The target is a MaoC-like domain-containing protein from Pseudonocardiaceae: MSAAEPADRVAAVGDELPPFTAVADPEHMKTIAALLGDPNMIHLDPNVSAALGFGERVVNQGPINLGWVHTMLVRWAGGADRVRSSRFRFRDNVFGGERVVAGGRVTAVGSGEIECEVWLDVERDGVVVRAVSGTAVVARVGRA

The starting design is a 78-residue minibinder: MDFSKEALKLFVEFFKEEVGDDDEVSEEDVQEFLNILKELMLHQGPGGEIDIKFSPKIIKILVLFLEILDKFSKIFNR

A model of the two together, with the target as the first chain:
């Protein structure tokens, strides 16, 4: 069965990429802060987050948010070497404990590459908030 | 930009053990990745919009990092 292989996929403008879901884990936030030596308490202390207007929840590090989008892309593309480029904007925060959904949609199909819009959405209090938006270019194996 | 020598050494050893040596990822690539993460942490502030572009090699390392992060967290925090 080869339906999931990029080489066998026929891409069309408007196609949605298979989504990737995760939950923001405050323990991972502590590990990243310690690894990188980043004393920024918005990732570690809900009281600091509350004082800065984010509520009593820790803020996920932006690189983790980008990593979830890239996990979706790499799985869809069939390998990191097939993701030619990607560009992103941080639009909103992700807080500890929140469920996120990385998604994307094909916006153009060229002779050697596929262009996508991509995003990371958060389910917050019954609504969807876009935390990250971006674009990506993925290698197209073979020409139709 | 400085990293804790002990934390960096532990991470690099763990990353190479979990990823294996058949990947085209060097110790220097991991160091570059960590520098990029640290730079991103400086610019991720609330309400900020940042136009960020990654190379394919950095994308690979980022995805692998997240796949092993839970396991690394358990070992690192002991």
């Amino acid at each position: 069965m080869s339906a999931a292989e990029p080489a066998d996929r026929v891409a069309a403008v408007g196609d949605e990429l298979p989504p990737f879901t995760a939950v923001a884990d405050p323990e991972h936030m502590k590990t990243i802060a310690a690894l990188l030596g980043d004393p920024n308490m918005i990732h570690l202390d809900p009281n600091v987050s509350a004082a800065l207007g984010f509520g009593e929840r820790v803020v996920n590090q932006g690189p983790i948010n980008l990593g979830w989008v890239h996990t979706m892309l790499v799985r869809w593309a069939g390998g990191a070497d097939r993701v030619r480029s990607s560009r992103f904007r941080f639009r909103d925060n992700v807080f500890g404990g929140e469920r996120v959904v990385a998604g994307g949609r094909v916006t153009a199909v060229g002779s050697g590459e596929i262009e996508c819009e991509v995003w990371l959405d958060v389910e917050r209090d019954g609504v969807v908030v876009r935390a990250v938006s971006g674009t990506a270019v993925v290698a197209r194996v073979g020409r139709a | 930009m400085d990293f804790s020598k002990e934390a960096l050494k532990l991470f690099v050893e763990f990353f190479k053990e979990e990823v294996g040596d058949d990947d085209e990822v060097s110790e220097e690539d991991v160091q570059e990745f960590l520098n990029i993460l640290k730079e991103l942490m400086l610019h991720q502030g609330p309400g900020g919009e940042i136009d960020i572009k990654f190379s394919p090699k950095i994308i690979k390392i980022l995805v692998l990092f997240l796949e092993i992060l839970d396991k690394f967290s358990k070992i690192f925090n002991r």

The site combines two helical stretches of the target, around L35 and H70, with a strand running through R87, F88, R89 and F90. The binder lays three helices against this surface and pairs its own short strand with the target's. All structures and binding effects described here come from computation, not from laboratory tests.

The thing to know about L8Q, in the binder's first helix, is that it is predicted to strengthen the interaction. The leucine only grazes target L35, whereas the glutamine rests against it and hydrogen-bonds to its backbone. An amide can satisfy a backbone polar group as leucine cannot, which may explain the gain. This mutant becomes the running best.

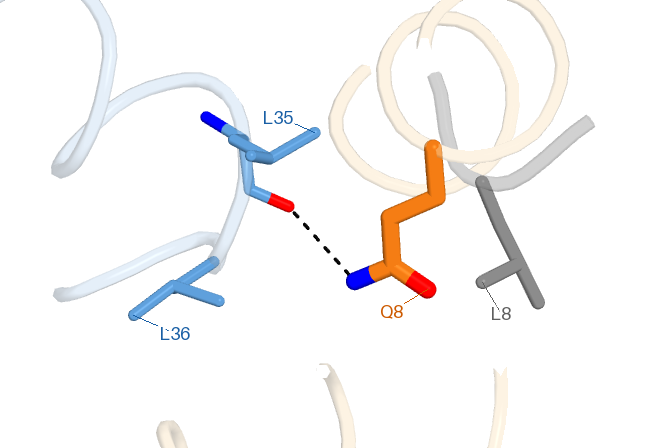
L8Q beside target L35 and L36, with the old side chain gray, the new one orange and the target's residues blue. The close-ups each come from a single predicted structure, whose polar contacts are dashed; the text counts only contacts that most of the models share.

Modeling suggests that, with S4I, F11E and D51Y together, the binder loses much of its affinity. In the first helix, I4 remains peripheral, while E11 puts a charge where an aromatic ring lay against the nonpolar target L35. On the strand, Y51 still touches target R87 but forms no salt bridge. The charge beside leucine is a plausible cause, though untested alone, and the mutant is dropped.

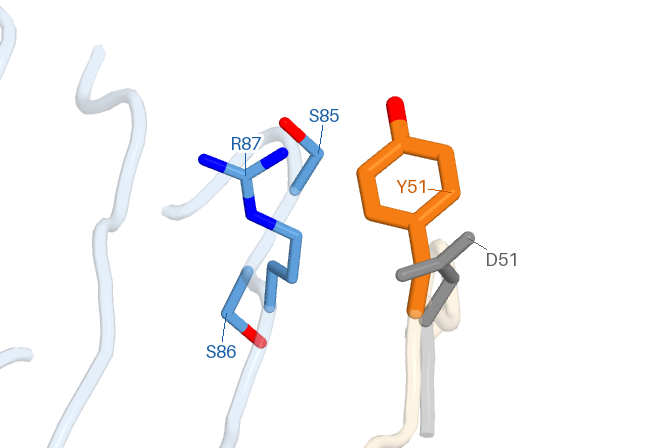
D51Y with target S85, S86 and R87.

Q8N with I50V likely makes the binder tighter than the running best. The shorter amide keeps its hydrogen bond to the backbone of target L35, though it no longer packs there. On the strand, valine preserves the backbone pairing and touches both target F88 and F90, where isoleucine packed only against F90. Either mutation could be responsible, and both are carried forward.

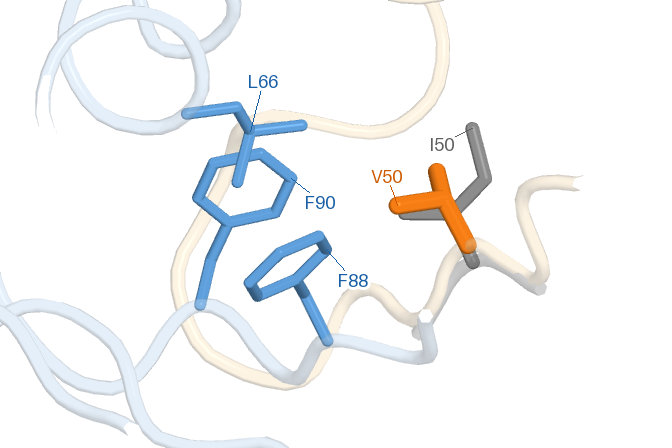
I50V with target L66, F88 and F90.

Binding is next evaluated for L37V, in the second helix, which hurts it in the model. Valine touches the same target residues as leucine, L36 and P63, so the contacts at this position do not explain the loss. It may fill the space less well or suit the helix less. Leucine stays.

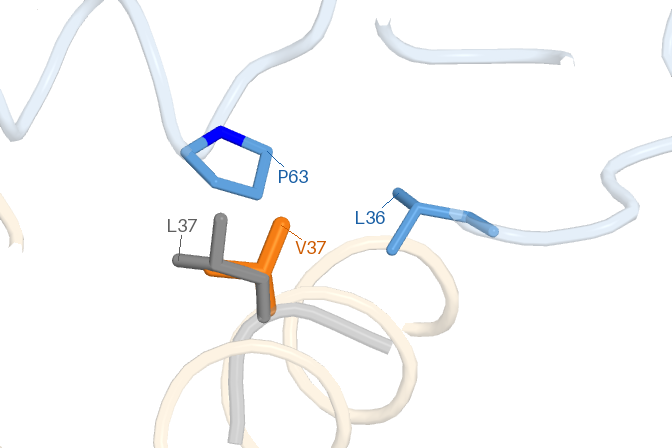
L37V with target L36 and P63.

The pair L37F and L62Q appears inconsequential for predicted binding. The ring at 37 extends beyond target L36 and P63 to I32, Q61 and I64. In the third helix, Q62 stays against target G67 and trades packing on H70 for hydrogen bonds to H70 and the P63 backbone. The added contacts bring no net gain, and the running best stands.

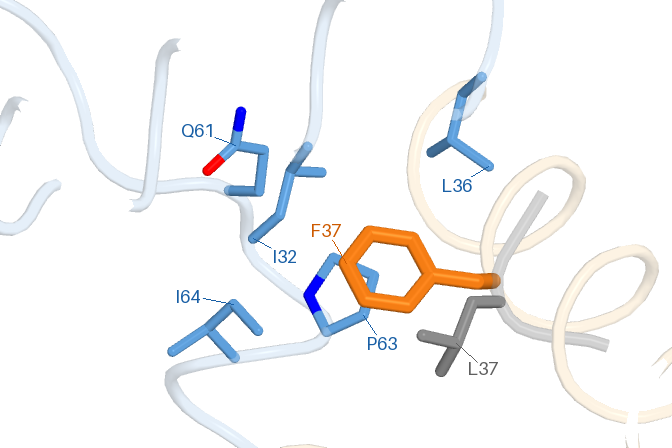
L37F with target I32, L36, Q61, P63 and I64.

Provided I52L and I59V are both present, the binder's hold is expected to stay about the same. L52 keeps the strand's backbone bond to target S86 and its packing against F88. In the third helix, the smaller V59 retains target A80 but lets go of V83. These conservative swaps seem tolerated, but neither is kept.

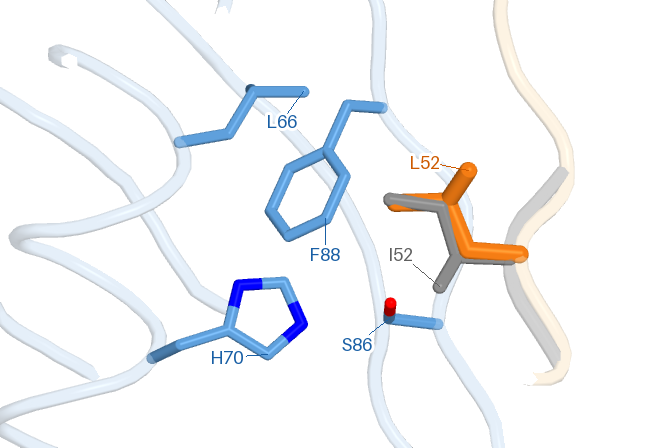
I52L with target L66, H70, S86 and F88.

The thing to know about L37G is that it greatly weakens the modeled interaction. Without a side chain, position 37 all but loses target L36 and P63, and glycine may also destabilize the helix. Taken with the valine and phenylalanine mutants, this suggests a need for a nonpolar group at least as large as leucine, which is retained.

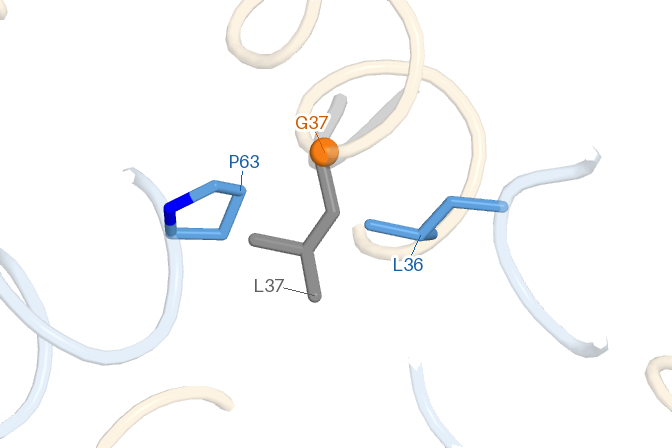
L37G with target L36 and P63.

Modeling suggests that, upon L34I, L62I and F65A, the binder loses a great deal of affinity. Position 34, in the second helix, is marginal before and after. In the third helix, I62 loses target H70 and scarcely meets G67, while A65 gives up the ring's contacts with target L35 and I64. Thinner packing along this helix is the probable cause, and the mutant is discarded.

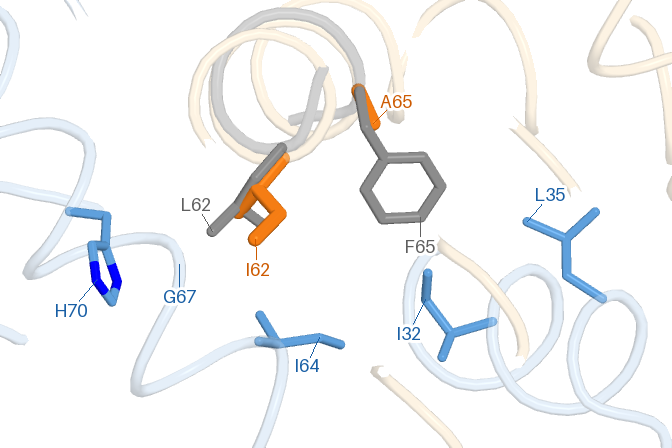
L62I and F65A with target I32, L35, I64, G67 and H70.

P46Y with V63L likely makes a looser binder than the running best. The loop proline leans on target R91, but tyrosine finds no lasting partner. In the third helix, L63 adds target H70 to the valine's contacts with T71 and V74. The binder's strand also loses backbone bonds to target F90 and S86, so disturbed pairing may outweigh that addition. Neither mutation is kept.

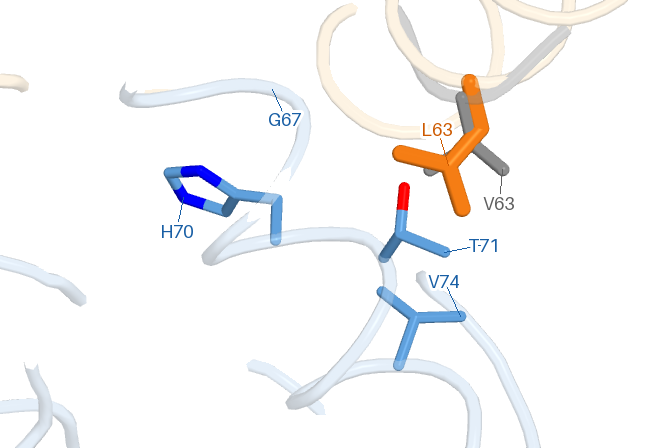
V63L with target G67, H70, T71 and V74.

Binding is evaluated for L37V, P46A and E49I together, which hurt it badly in the prediction. V37, already unfavorable alone, again touches target L36 and P63. A46 loses target R91, and I49 rests on target R89 without the glutamate's salt bridges to R87 and R89. Binder G47 and G48 also lose their backbone bonds to target F90. These losses plausibly compound the cost of valine, and the running best is unchanged.

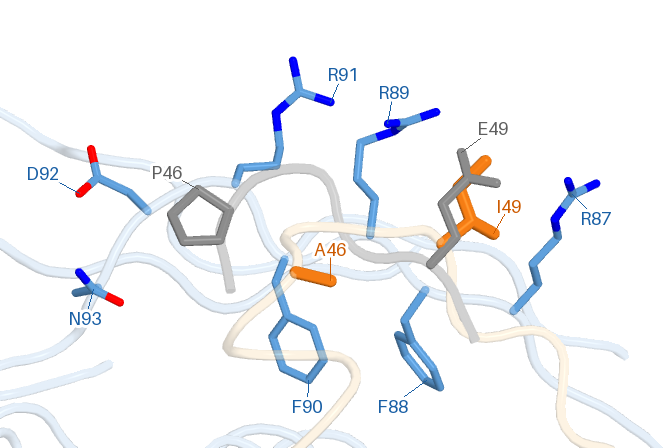
E49I and P46A along the target segment from R87 to N93.

The combination of F3Y, L34K and E49P appears detrimental to computed binding. Y3, in the first helix, leaves target A34, while K34 gains packing on target L35 and L36 and a hydrogen bond to the L35 backbone. P49 touches both target arginines, R87 and R89, but cannot pair with their charges, and proline suits strands poorly. The strand may again be the weak point, and the mutant is set aside.

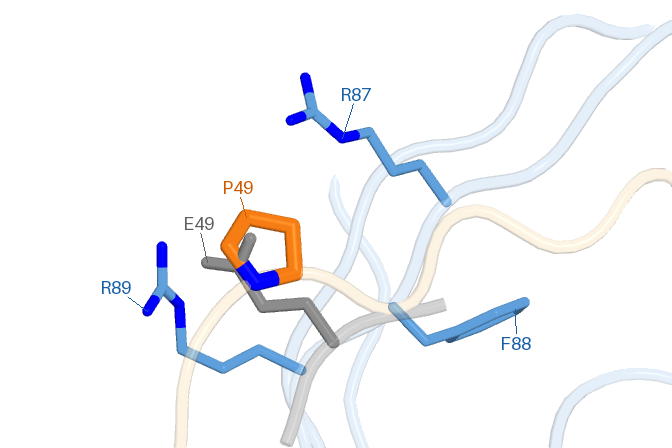
E49P with target R87, F88 and R89.

Provided S73T and F76Y come together, late in the third helix, the predicted hold barely changes. Threonine keeps the serine's hydrogen bond to target T31 and adds packing on E27, H28 and T31. Tyrosine keeps target A34 but loses T31, and binder N77 loses its hydrogen bonds. Gains and losses may cancel, and neither mutation is adopted.

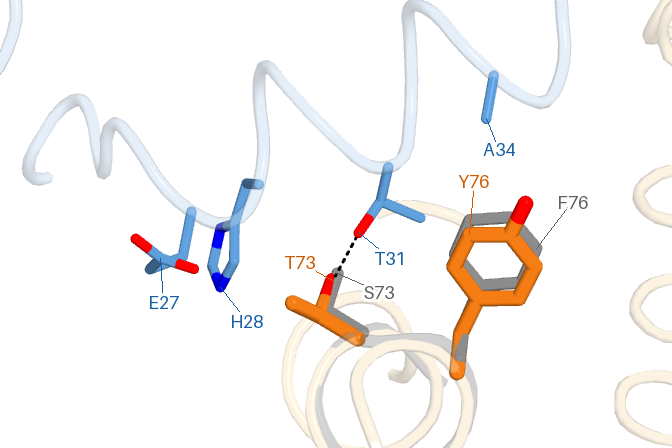
S73T and F76Y with target E27, H28, T31 and A34.

The thing to know about M41H, P56H and V63H is that together they sharply weaken the predicted interaction. In the second helix, H41 reaches target H43 and hydrogen-bonds to D38, but gives up the methionine's contact with P63. In the third, H56 touches target D81 as proline did, while H63 keeps target V74 and loses T71. Polar rings may fit poorly where nonpolar side chains sat, though the blame cannot be divided. All three are dropped.

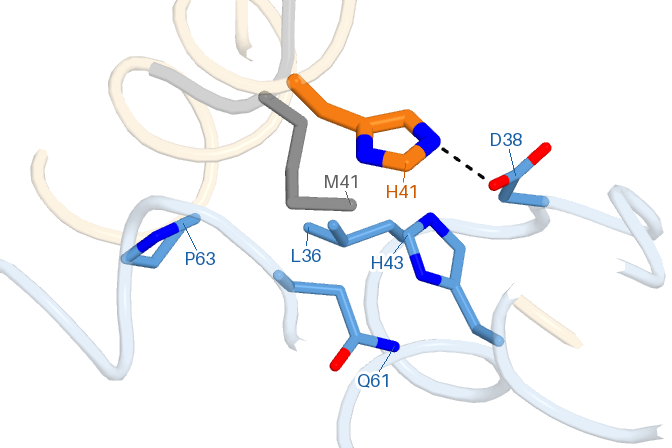
M41H with target L36, D38, H43, Q61 and P63.

Modeling suggests that, with Q44S, P46V and I59L, the binder gains affinity. S44, in the second helix, stays against target G62 and F90, although the glutamine's hydrogen bond to the G62 backbone goes. V46 adds target D92 to the loop's contact with R91, and L59 adds target H70 and V74 to A80 and V83. Broader packing is a reasonable explanation, with no single mutation isolated. The mutant becomes the running best.

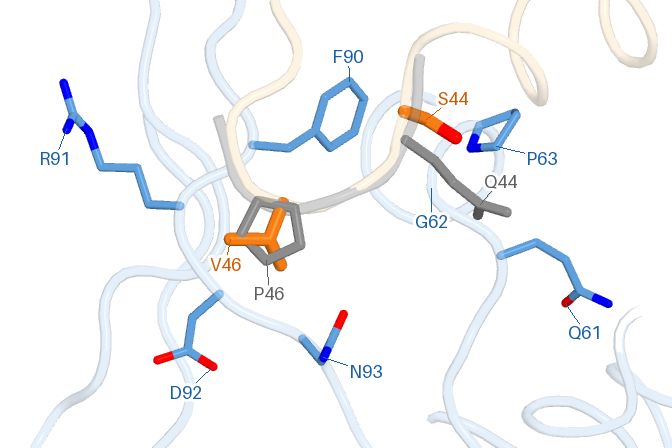
Q44S and P46V with target Q61, G62, P63 and F90 to N93.

D51N likely leaves the binder neither tighter nor looser. Asparagine keeps the packing against target R87 and loses the salt bridge, which therefore seems dispensable, perhaps because binder E49 pairs with the same arginine. Loss of that bridge alone is thus a poor explanation for the earlier mutant containing D51Y. Aspartate stays.

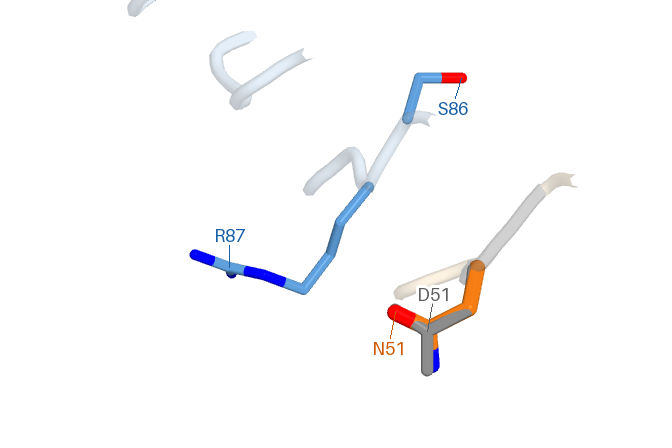
D51N with target S86 and R87.

Binding is evaluated for M41Q with L66Y, and the pair hurts it in the model. Q41 preserves the methionine's packing on target L36, Q61 and P63 and adds hydrogen bonds to D38 and H43. In the third helix, Y66 retains only target W68, losing I64 and G67. The ring may be too bulky to lie close over that glycine, making it the likelier cause. The mutant is not kept.

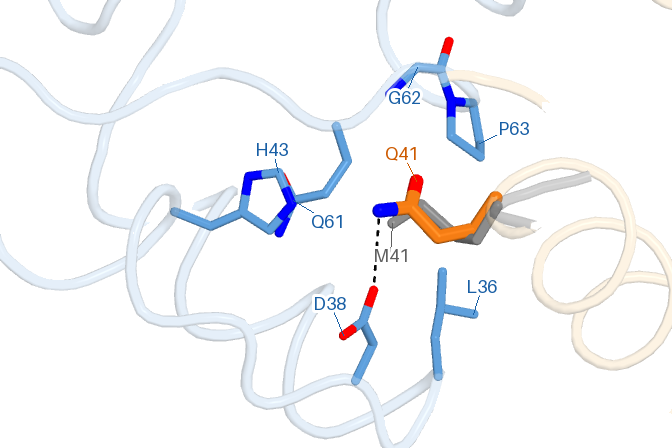
M41Q with target L36, D38, H43, Q61, G62 and P63.

The combination of M41N, D51N and I52V appears to have little effect on predicted binding. N41 keeps target L36 and P63, loses Q61 and hydrogen-bonds to D38, so a polar side chain seems acceptable here. N51 again forgoes the salt bridge to target R87, and V52 holds target S86 and F88 as isoleucine does. The running best stands.

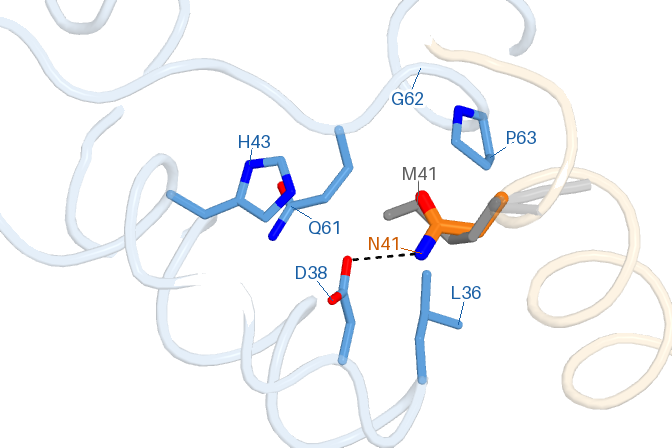
M41N with target L36, D38, H43, Q61, G62 and P63.

The best design overall carries L8N, Q44S, P46V, I50V and I59L. It is predicted to bind far better than the starting design, with a confidently modeled interface: MDFSKEANKLFVEFFKEEVGDDDEVSEEDVQEFLNILKELMLHSGVGGEVDIKFSPKILKILVLFLEILDKFSKIFNR

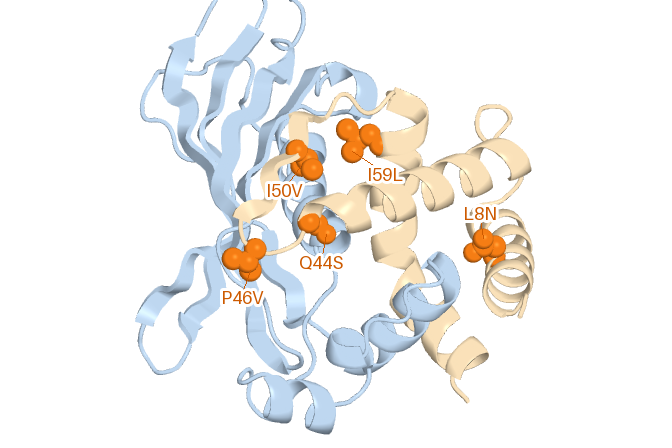
The final complex, with the target pale blue, the binder pale orange and the side chains that differ from the start as orange spheres.

For this target, the predictions favor a binder that covers the helical surface with well-fitted nonpolar side chains while pairing with the exposed strand. Around target L35, L36 and P63, that means binder F11, F65 and a leucine or possibly larger residue at 37. Along target I64 to V74, it means L59, V63, L66 and a residue at 62 that reaches target H70. An amide at 8 is favored over leucine, although in the final model it is binder S4 that bonds to the target's L35 backbone. Binder D70, S73 and N77 supply hydrogen bonds to target H28 and T31.

On the strand, the predictions favor intact backbone pairing from target S86 to F90, aliphatic side chains at binder 50 and 52 against the target's phenylalanines, and glutamate at 49 facing its arginines. The charge at 51 is optional. Shrinking position 37 to valine or glycine is the clearest thing to avoid. The evidence against a charge at 11, alanine at 65, tyrosine at 66, histidine at 63 and loss of the glutamate at 49 is less direct, since each comes only in combination with other mutations.